Biochemist: The target is a JAB domain-containing protein from Actinomycetes.

Target sequence: MTPLAKVLEVAPDVLATIGEAAGAAHPCETGGLLLGWWDDGQVVVRHAIEVQDPEATHTSWVRVESTAQAALEKALDRLPHPWLGYVGDWHSHPAACGASSQDITSIQHASDQYEQPLVLLVHRADDLVEAVVTESAKHALMHGLLSETLEKESS

Starting minibinder sequence: MVRFELYDTLDEFLEALSKQPLGKEIVSKVKSMDYNKVSSAEIITDDYVIKISIEEAGGGKYNFISVIIKDLNDPEGNLSIFAVNVKKV

The predicted pose of the binder on its target:
Amino acid sequence: MTPLAKVLEVAPDVLATIGEAAGAAHPCETGGLLLGWWDDGQVVVRHAIEVQDPEATHTSWVRVESTAQAALEKALDRLPHPWLGYVGDWHSHPAACGASSQDITSIQHASDQYEQPLVLLVHRADDLVEAVVTESAKHALMHGLLSETLEKESS
Amino acid sequence: MVRFELYDTLDEFLEALSKQPLGKEIVSKVKSMDYNKVSSAEIITDDYVIKISIEEAGGGKYNFISVIIKDLNDPEGNLSIFAVNVKKV
Repeated sequence: MTPLAKVLEVAPDVLATIGEAAGAAHPCETGGLLLGWWDDGQVVVRHAIEVQDPEATHTSWVRVESTAQAALEKALDRLPHPWLGYVGDWHSHPAACGASSQDITSIQHASDQYEQPLVLLVHRADDLVEAVVTESAKHALMHGLLSETLEKESS
Repeated sequence: MVRFELYDTLDEFLEALSKQPLGKEIVSKVKSMDYNKVSSAEIITDDYVIKISIEEAGGGKYNFISVIIKDLNDPEGNLSIFAVNVKKV
């Protein structure tokens, strides 16, 4: 039985990496992999790596499996944390919209081949990130809008 | 670090919020909002910035309620986000 994550922790470097990559690719989509680990119902996302799709457009970014696997192996060789592994995918949208139903279906399908749920992070053009954690057939999607910073207003 | 906590039920979500800084004010505000409308609210003090949001999620199947709490005195700039999906009525 795969436990549902109750807590998602995302390192600020992940959000910064995704935002910078999305800005550089705009108006084309881009995407890649998330690295981290599962800890008793919590998922920690520590790193994001970009995986190029040379055919990406303003409406598509496709994860090419051989390229993604090579990037994953290279990243894990470089990053010495003993718990680090693949925990999900990310990609960007050139509009202020989060994960589509197709995005959700795709990550859910991928998660059926893993012992643990997967995370999807979707960068929106307004710099918000929608977080989705895949589920068993019984569970609602986890949806979160992430921002790195809230500024103090005059008060 | 951004810490995102998703709760299974509205009651558990509100209980968790009640334990946070300004918990009574946060819970009162969340209870007063119309969950069927996309909206937001803020609570701002010298020590905290709190943003409350209601969005649609799950392709329109859920109303997503989230509360972001920023402690302005936190030198590491950590954010805490509490959330729950409520099926549309």

Structural biologist: All structures and binding effects here are computational predictions, not measurements.

Biochemist: Is the binder mutant E5→L predicted to bind better than the start?

Structural biologist: No, it is predicted comparable. This removes a charge from the binder's first strand, but neither version has a reliable placement on the target. The start remains the parent sequence, meaning the best design so far, on which each mutant is built.

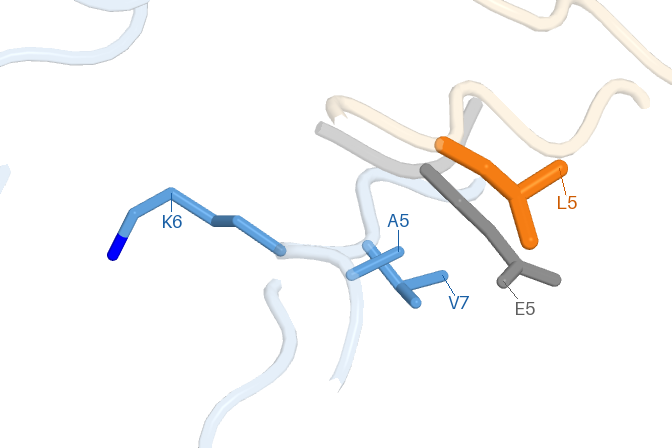
E5→L beside target A5, K6 and V7, with the old side chain gray, the new one orange and target residues blue. These views use one predicted model apiece and draw its polar contacts as dashes; the text follows the consensus of the predictions, so the two can differ.

Biochemist: How does R3→M with D46→N fare against the parent sequence?

Structural biologist: It is predicted to fare worse. The first strand and a loop each lose a charge, but there is no trustworthy complex to explain the decline.

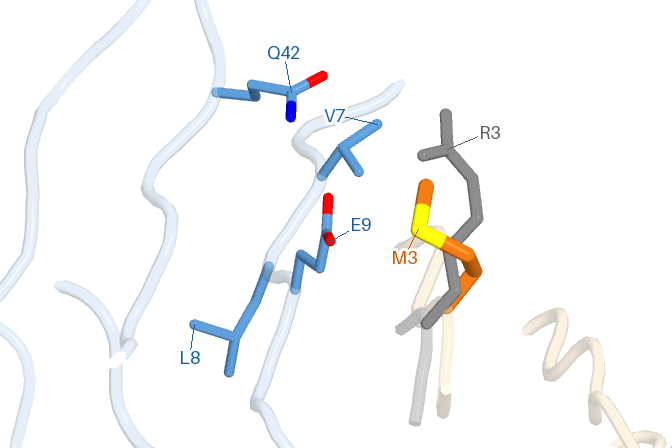
R3→M with target V7, L8, E9 and Q42.

Biochemist: Say whether R3→K with L6→Y raises predicted binding.

Structural biologist: It doesn't; it lowers it. The first strand keeps its positive charge and gains an aromatic ring, but its contacts remain uncertain.

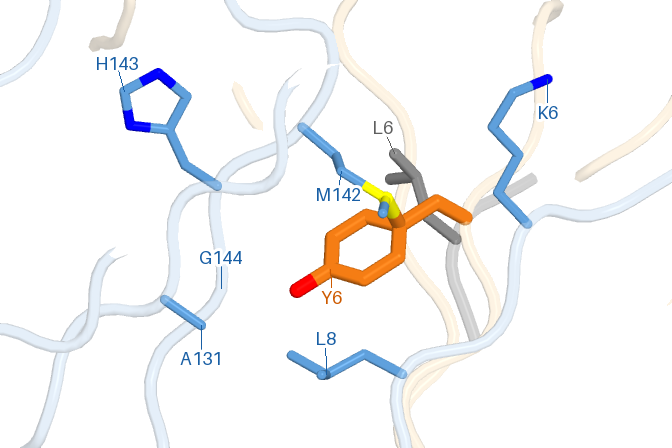
L6→Y with target K6, L8, M142 and H143.

Biochemist: Is R3→M with D8→N predicted to be the better binder?

Structural biologist: No, predicted worse. These neutralize a first-strand residue and a loop residue, again without a dependable placement. Both mutants containing R3→M lose, but neither isolates it.

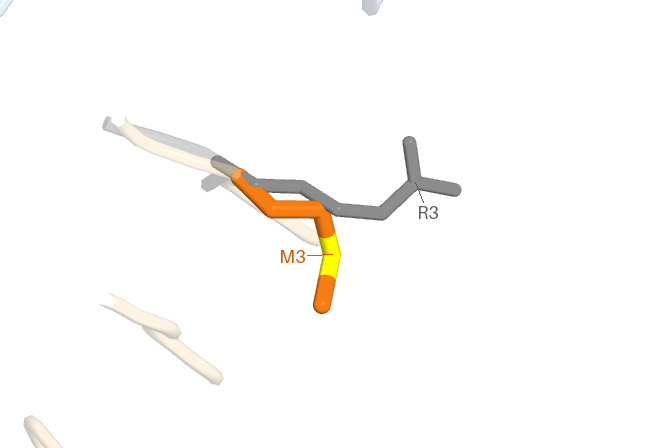
R3→M, with the old binder laid onto the new pose.

Biochemist: How does D46→L with V49→D fare?

Structural biologist: Worse, by prediction. A loop gains a hydrophobic residue and the third strand gains aspartate, which generally suits strands poorly. With the docking unresolved, that is only a possible cause.

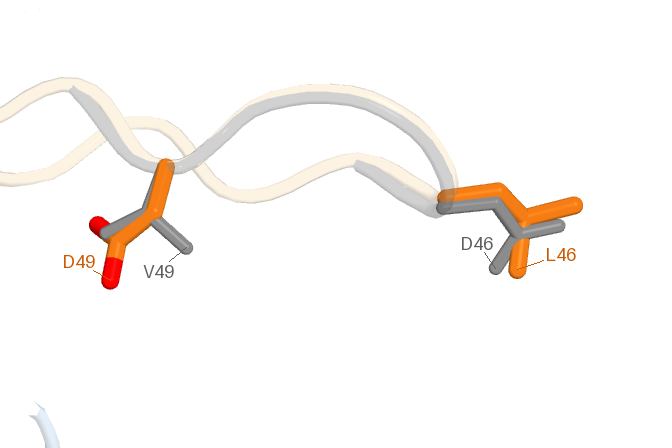
V49→D and D46→L, with the old binder laid onto the new pose.

Biochemist: Does S53→Y raise predicted binding?

Structural biologist: It does, greatly. The binder now takes a defined position, with Y53 on its third strand resting against target L128. The large ring plausibly reaches a hydrophobic surface that serine cannot. This mutant becomes the parent sequence.

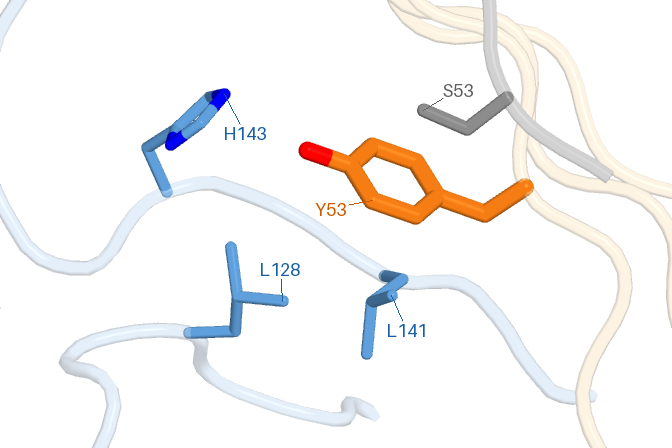
S53→Y with target L128, L141 and H143.

Biochemist: Is V2→N predicted to improve on that?

Structural biologist: No, predicted comparable, so it is not kept. This first-strand position retains its backbone hydrogen bond with target V10. Asparagine gives up packing against target L146 but adds a hydrogen bond to the V10 backbone, perhaps an even trade.

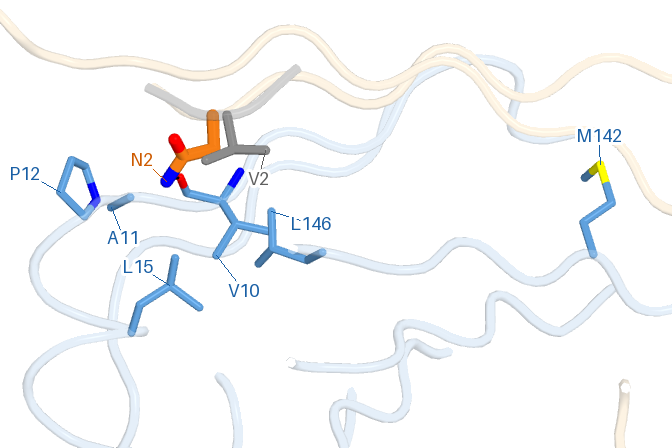
V2→N with target V10, A11 and L146.

Biochemist: How does V2→A with F64→I compare with the parent sequence?

Structural biologist: It is predicted to fare worse. Alanine keeps the backbone bond to target V10 but loses target L146. On the fourth strand, F64 lies against target E130, whereas isoleucine meets target H139, A140 and L141 instead. Either smaller side chain could be responsible.

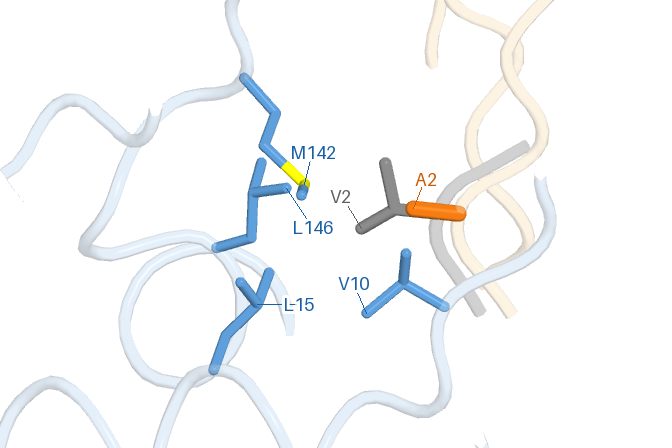
V2→A with target V10, L15 and L146.

Biochemist: Say whether A57→H with F64→L raises predicted binding.

Structural biologist: It doesn't; it lowers it sharply. Binder loop position 57 goes from no stable contact to grazing target H143, position 64 exchanges target E130 for G144, and binder E5 picks up target V7. Losing the phenyl ring is again a suspect, though not isolated.

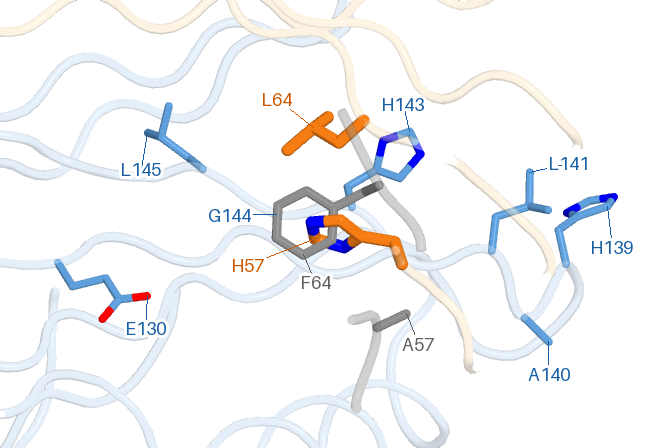
F64→L and A57→H with target E130, H143 and G144.

Biochemist: Is Y7→Q with I81→V predicted to bind better?

Structural biologist: No, predicted far worse. First-strand position 7 has no lasting contact either way, and fifth-strand position 81 only begins to brush target L145. Elsewhere, binder D8 gains a salt bridge with target K6 and binder L79 meets target L150, but binder F4 loses target V10. The edited residues may support the interface indirectly, through the binder's fold.

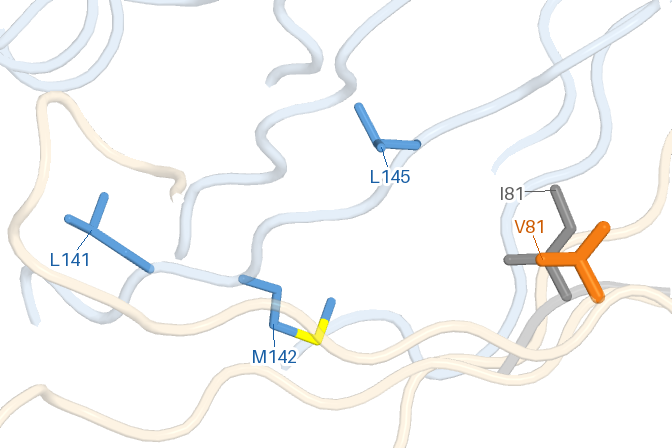
I81→V with target L141, M142 and L145.

Biochemist: How does Y7→M with Y53→L fare?

Structural biologist: Far worse in the prediction. Binder position 7 still makes no consistent contact, leucine at 53 loses target L128, and the binder shifts. That fits a need for tyrosine's reach, although Y7→M may contribute.

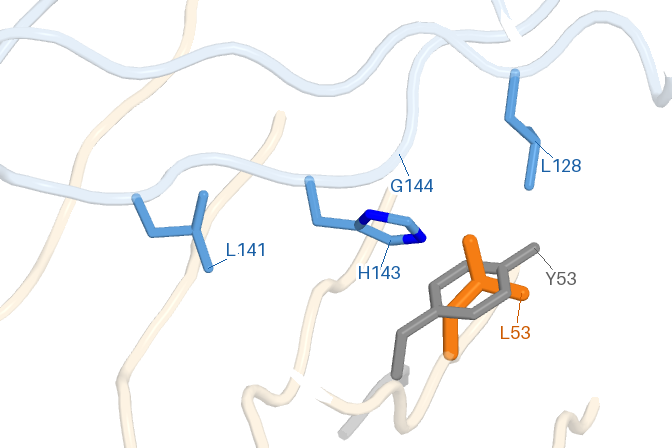
Y53→L with target L128, L141 and H143.

Biochemist: Does L6→F with L79→I raise predicted binding?

Structural biologist: It does. First-strand position 6 keeps its backbone bond and packing with target K6, and the ring also reaches target L8, V133, M142 and H143, apparently filling a largely hydrophobic patch. On the fifth strand, L79 only skims target S147, whereas I79 packs against target L150. Either edit could account for the gain, and both join Y53 in the parent sequence.

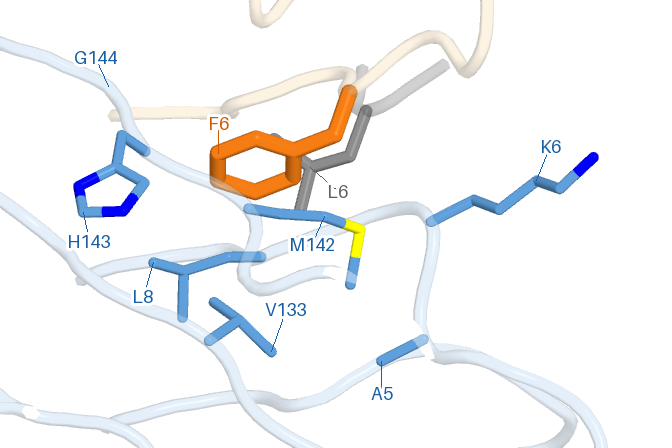
L6→F with target K6, L8, V133, M142 and H143.

Biochemist: Is E55→K with I79→H predicted to be the better binder?

Structural biologist: No, predicted far worse. Third-strand E55 forms a salt bridge with target R124; lysine keeps the packing against target L145 but puts like charges together. Histidine at 79 also loses target L150. Repulsion and lost packing could both matter.

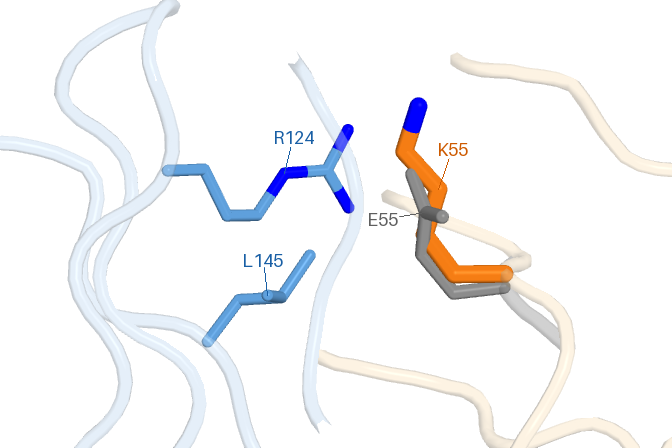
E55→K with target R124 and L145.

Biochemist: How does E42→D fare?

Structural biologist: About equally, by prediction, so the parent sequence stands. Neither acid at this second-strand position steadily engages the target, which probably explains why shortening it matters little.

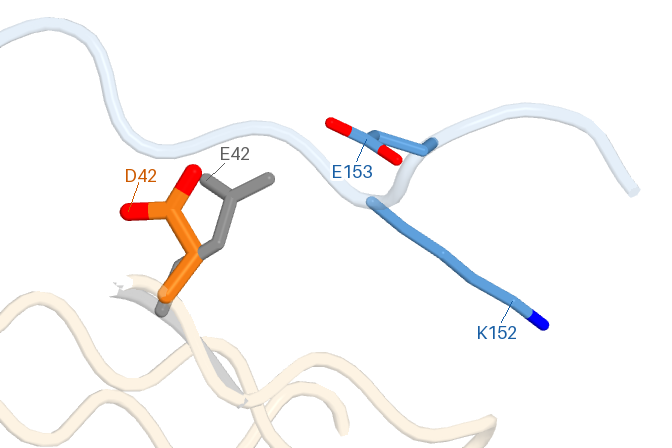
E42→D with target K152 and E153.

Biochemist: Say whether F6→W with S66→V raises predicted binding.

Structural biologist: It doesn't; it falls steeply. Tryptophan keeps target K6, V133 and M142 and gains A5, but loses L8 and H143. On the fourth strand, valine loses serine's packing against target G144 and L145 and its hydrogen bond to the L145 backbone. The binder moves: its E5 meets target V7, while its F4, E55 and F64 part from target A131, R124 and E130, respectively. Extra bulk or the missing hydroxyl may unseat it.

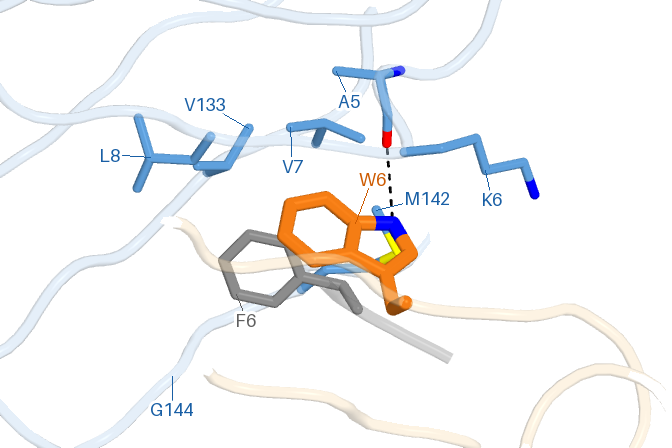
F6→W with target A5, K6, L8, V133 and M142.

Biochemist: Is K70→R predicted to bind better?

Structural biologist: No, predicted comparable, and lysine stays. This fourth-strand residue remains positive, but its packing against target L150 fades to a light touch. Binder N85 gains a hydrogen bond to the backbone of target H143, possibly compensating.

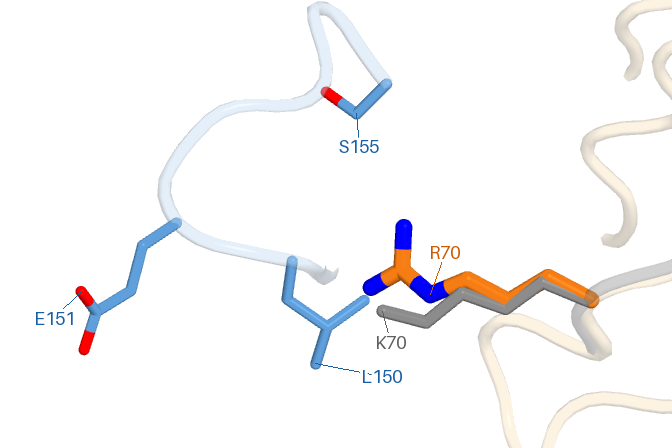
K70→R with target L150, E151 and S155.

Biochemist: How does M1→E fare?

Structural biologist: It is predicted to fare about equally and is not carried forward. The terminal methionine lies against target E9, V10 and A11; glutamate loses that packing and sits near the like charge of E9. The contacts don't explain this tolerance, though a chain end may adjust easily.

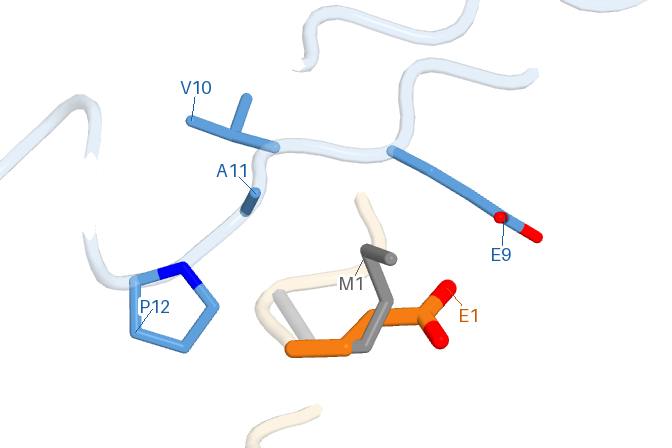
M1→E with target E9, V10 and A11.

Biochemist: Does F64→K raise predicted binding?

Structural biologist: It doesn't; it lowers it greatly. Phenylalanine packs against target E130, H143 and G144, while lysine forms a salt bridge with E130 and contacts target H139. The charge pair apparently cannot replace the ring's broad surface, consistent with the isoleucine and leucine mutants.

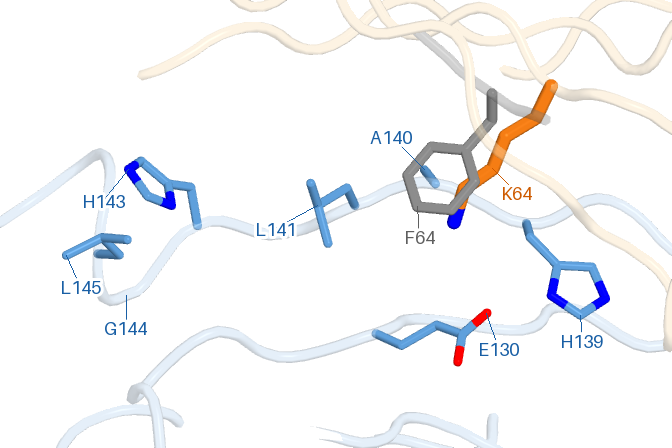
F64→K with target E130, H139, H143 and G144.

Biochemist: Which design is best overall?

Structural biologist: The one carrying S53→Y, L6→F and L79→I, which is predicted to bind far better than the start and has a confidently modelled interface.

Final sequence: MVRFEFYDTLDEFLEALSKQPLGKEIVSKVKSMDYNKVSSAEIITDDYVIKIYIEEAGGGKYNFISVIIKDLNDPEGNISIFAVNVKKV

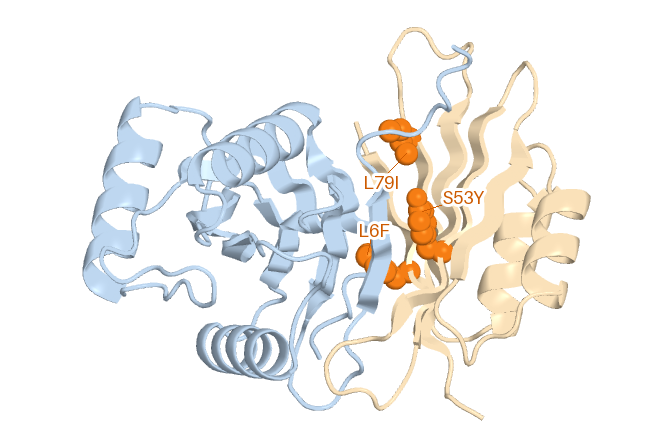
The final complex, with the target pale blue, the binder pale orange and side chains that differ from the start as orange spheres.

Biochemist: What does this target want from a binder?

Structural biologist: The predictions favor a first strand whose positions 2, 4 and 6 pair with the backbone of target V10, L8 and K6, backed by aromatic packing. The clearest side-chain preferences, each isolated by a single edit, are tyrosine at 53 against target L128 and L145, and phenylalanine at 64 against target E130, H143 and G144.

Paired edits suggest phenylalanine at 6 for the patch around target L8, V133 and M142, isoleucine at 79 against target L150, an acid at 55 facing target R124, and a small hydrogen-bonding residue at 66 beside target L145. Binder positions 1, 2, 42 and 70 tolerate the single edits tried, without gain.

The predictions argue against replacing the rings at 53 and 64, even for a salt bridge at 64. Less certainly, they also disfavor a positive charge at 55, tryptophan at 6 together with valine at 66, and replacing binder Y7, despite its lack of steady target contact.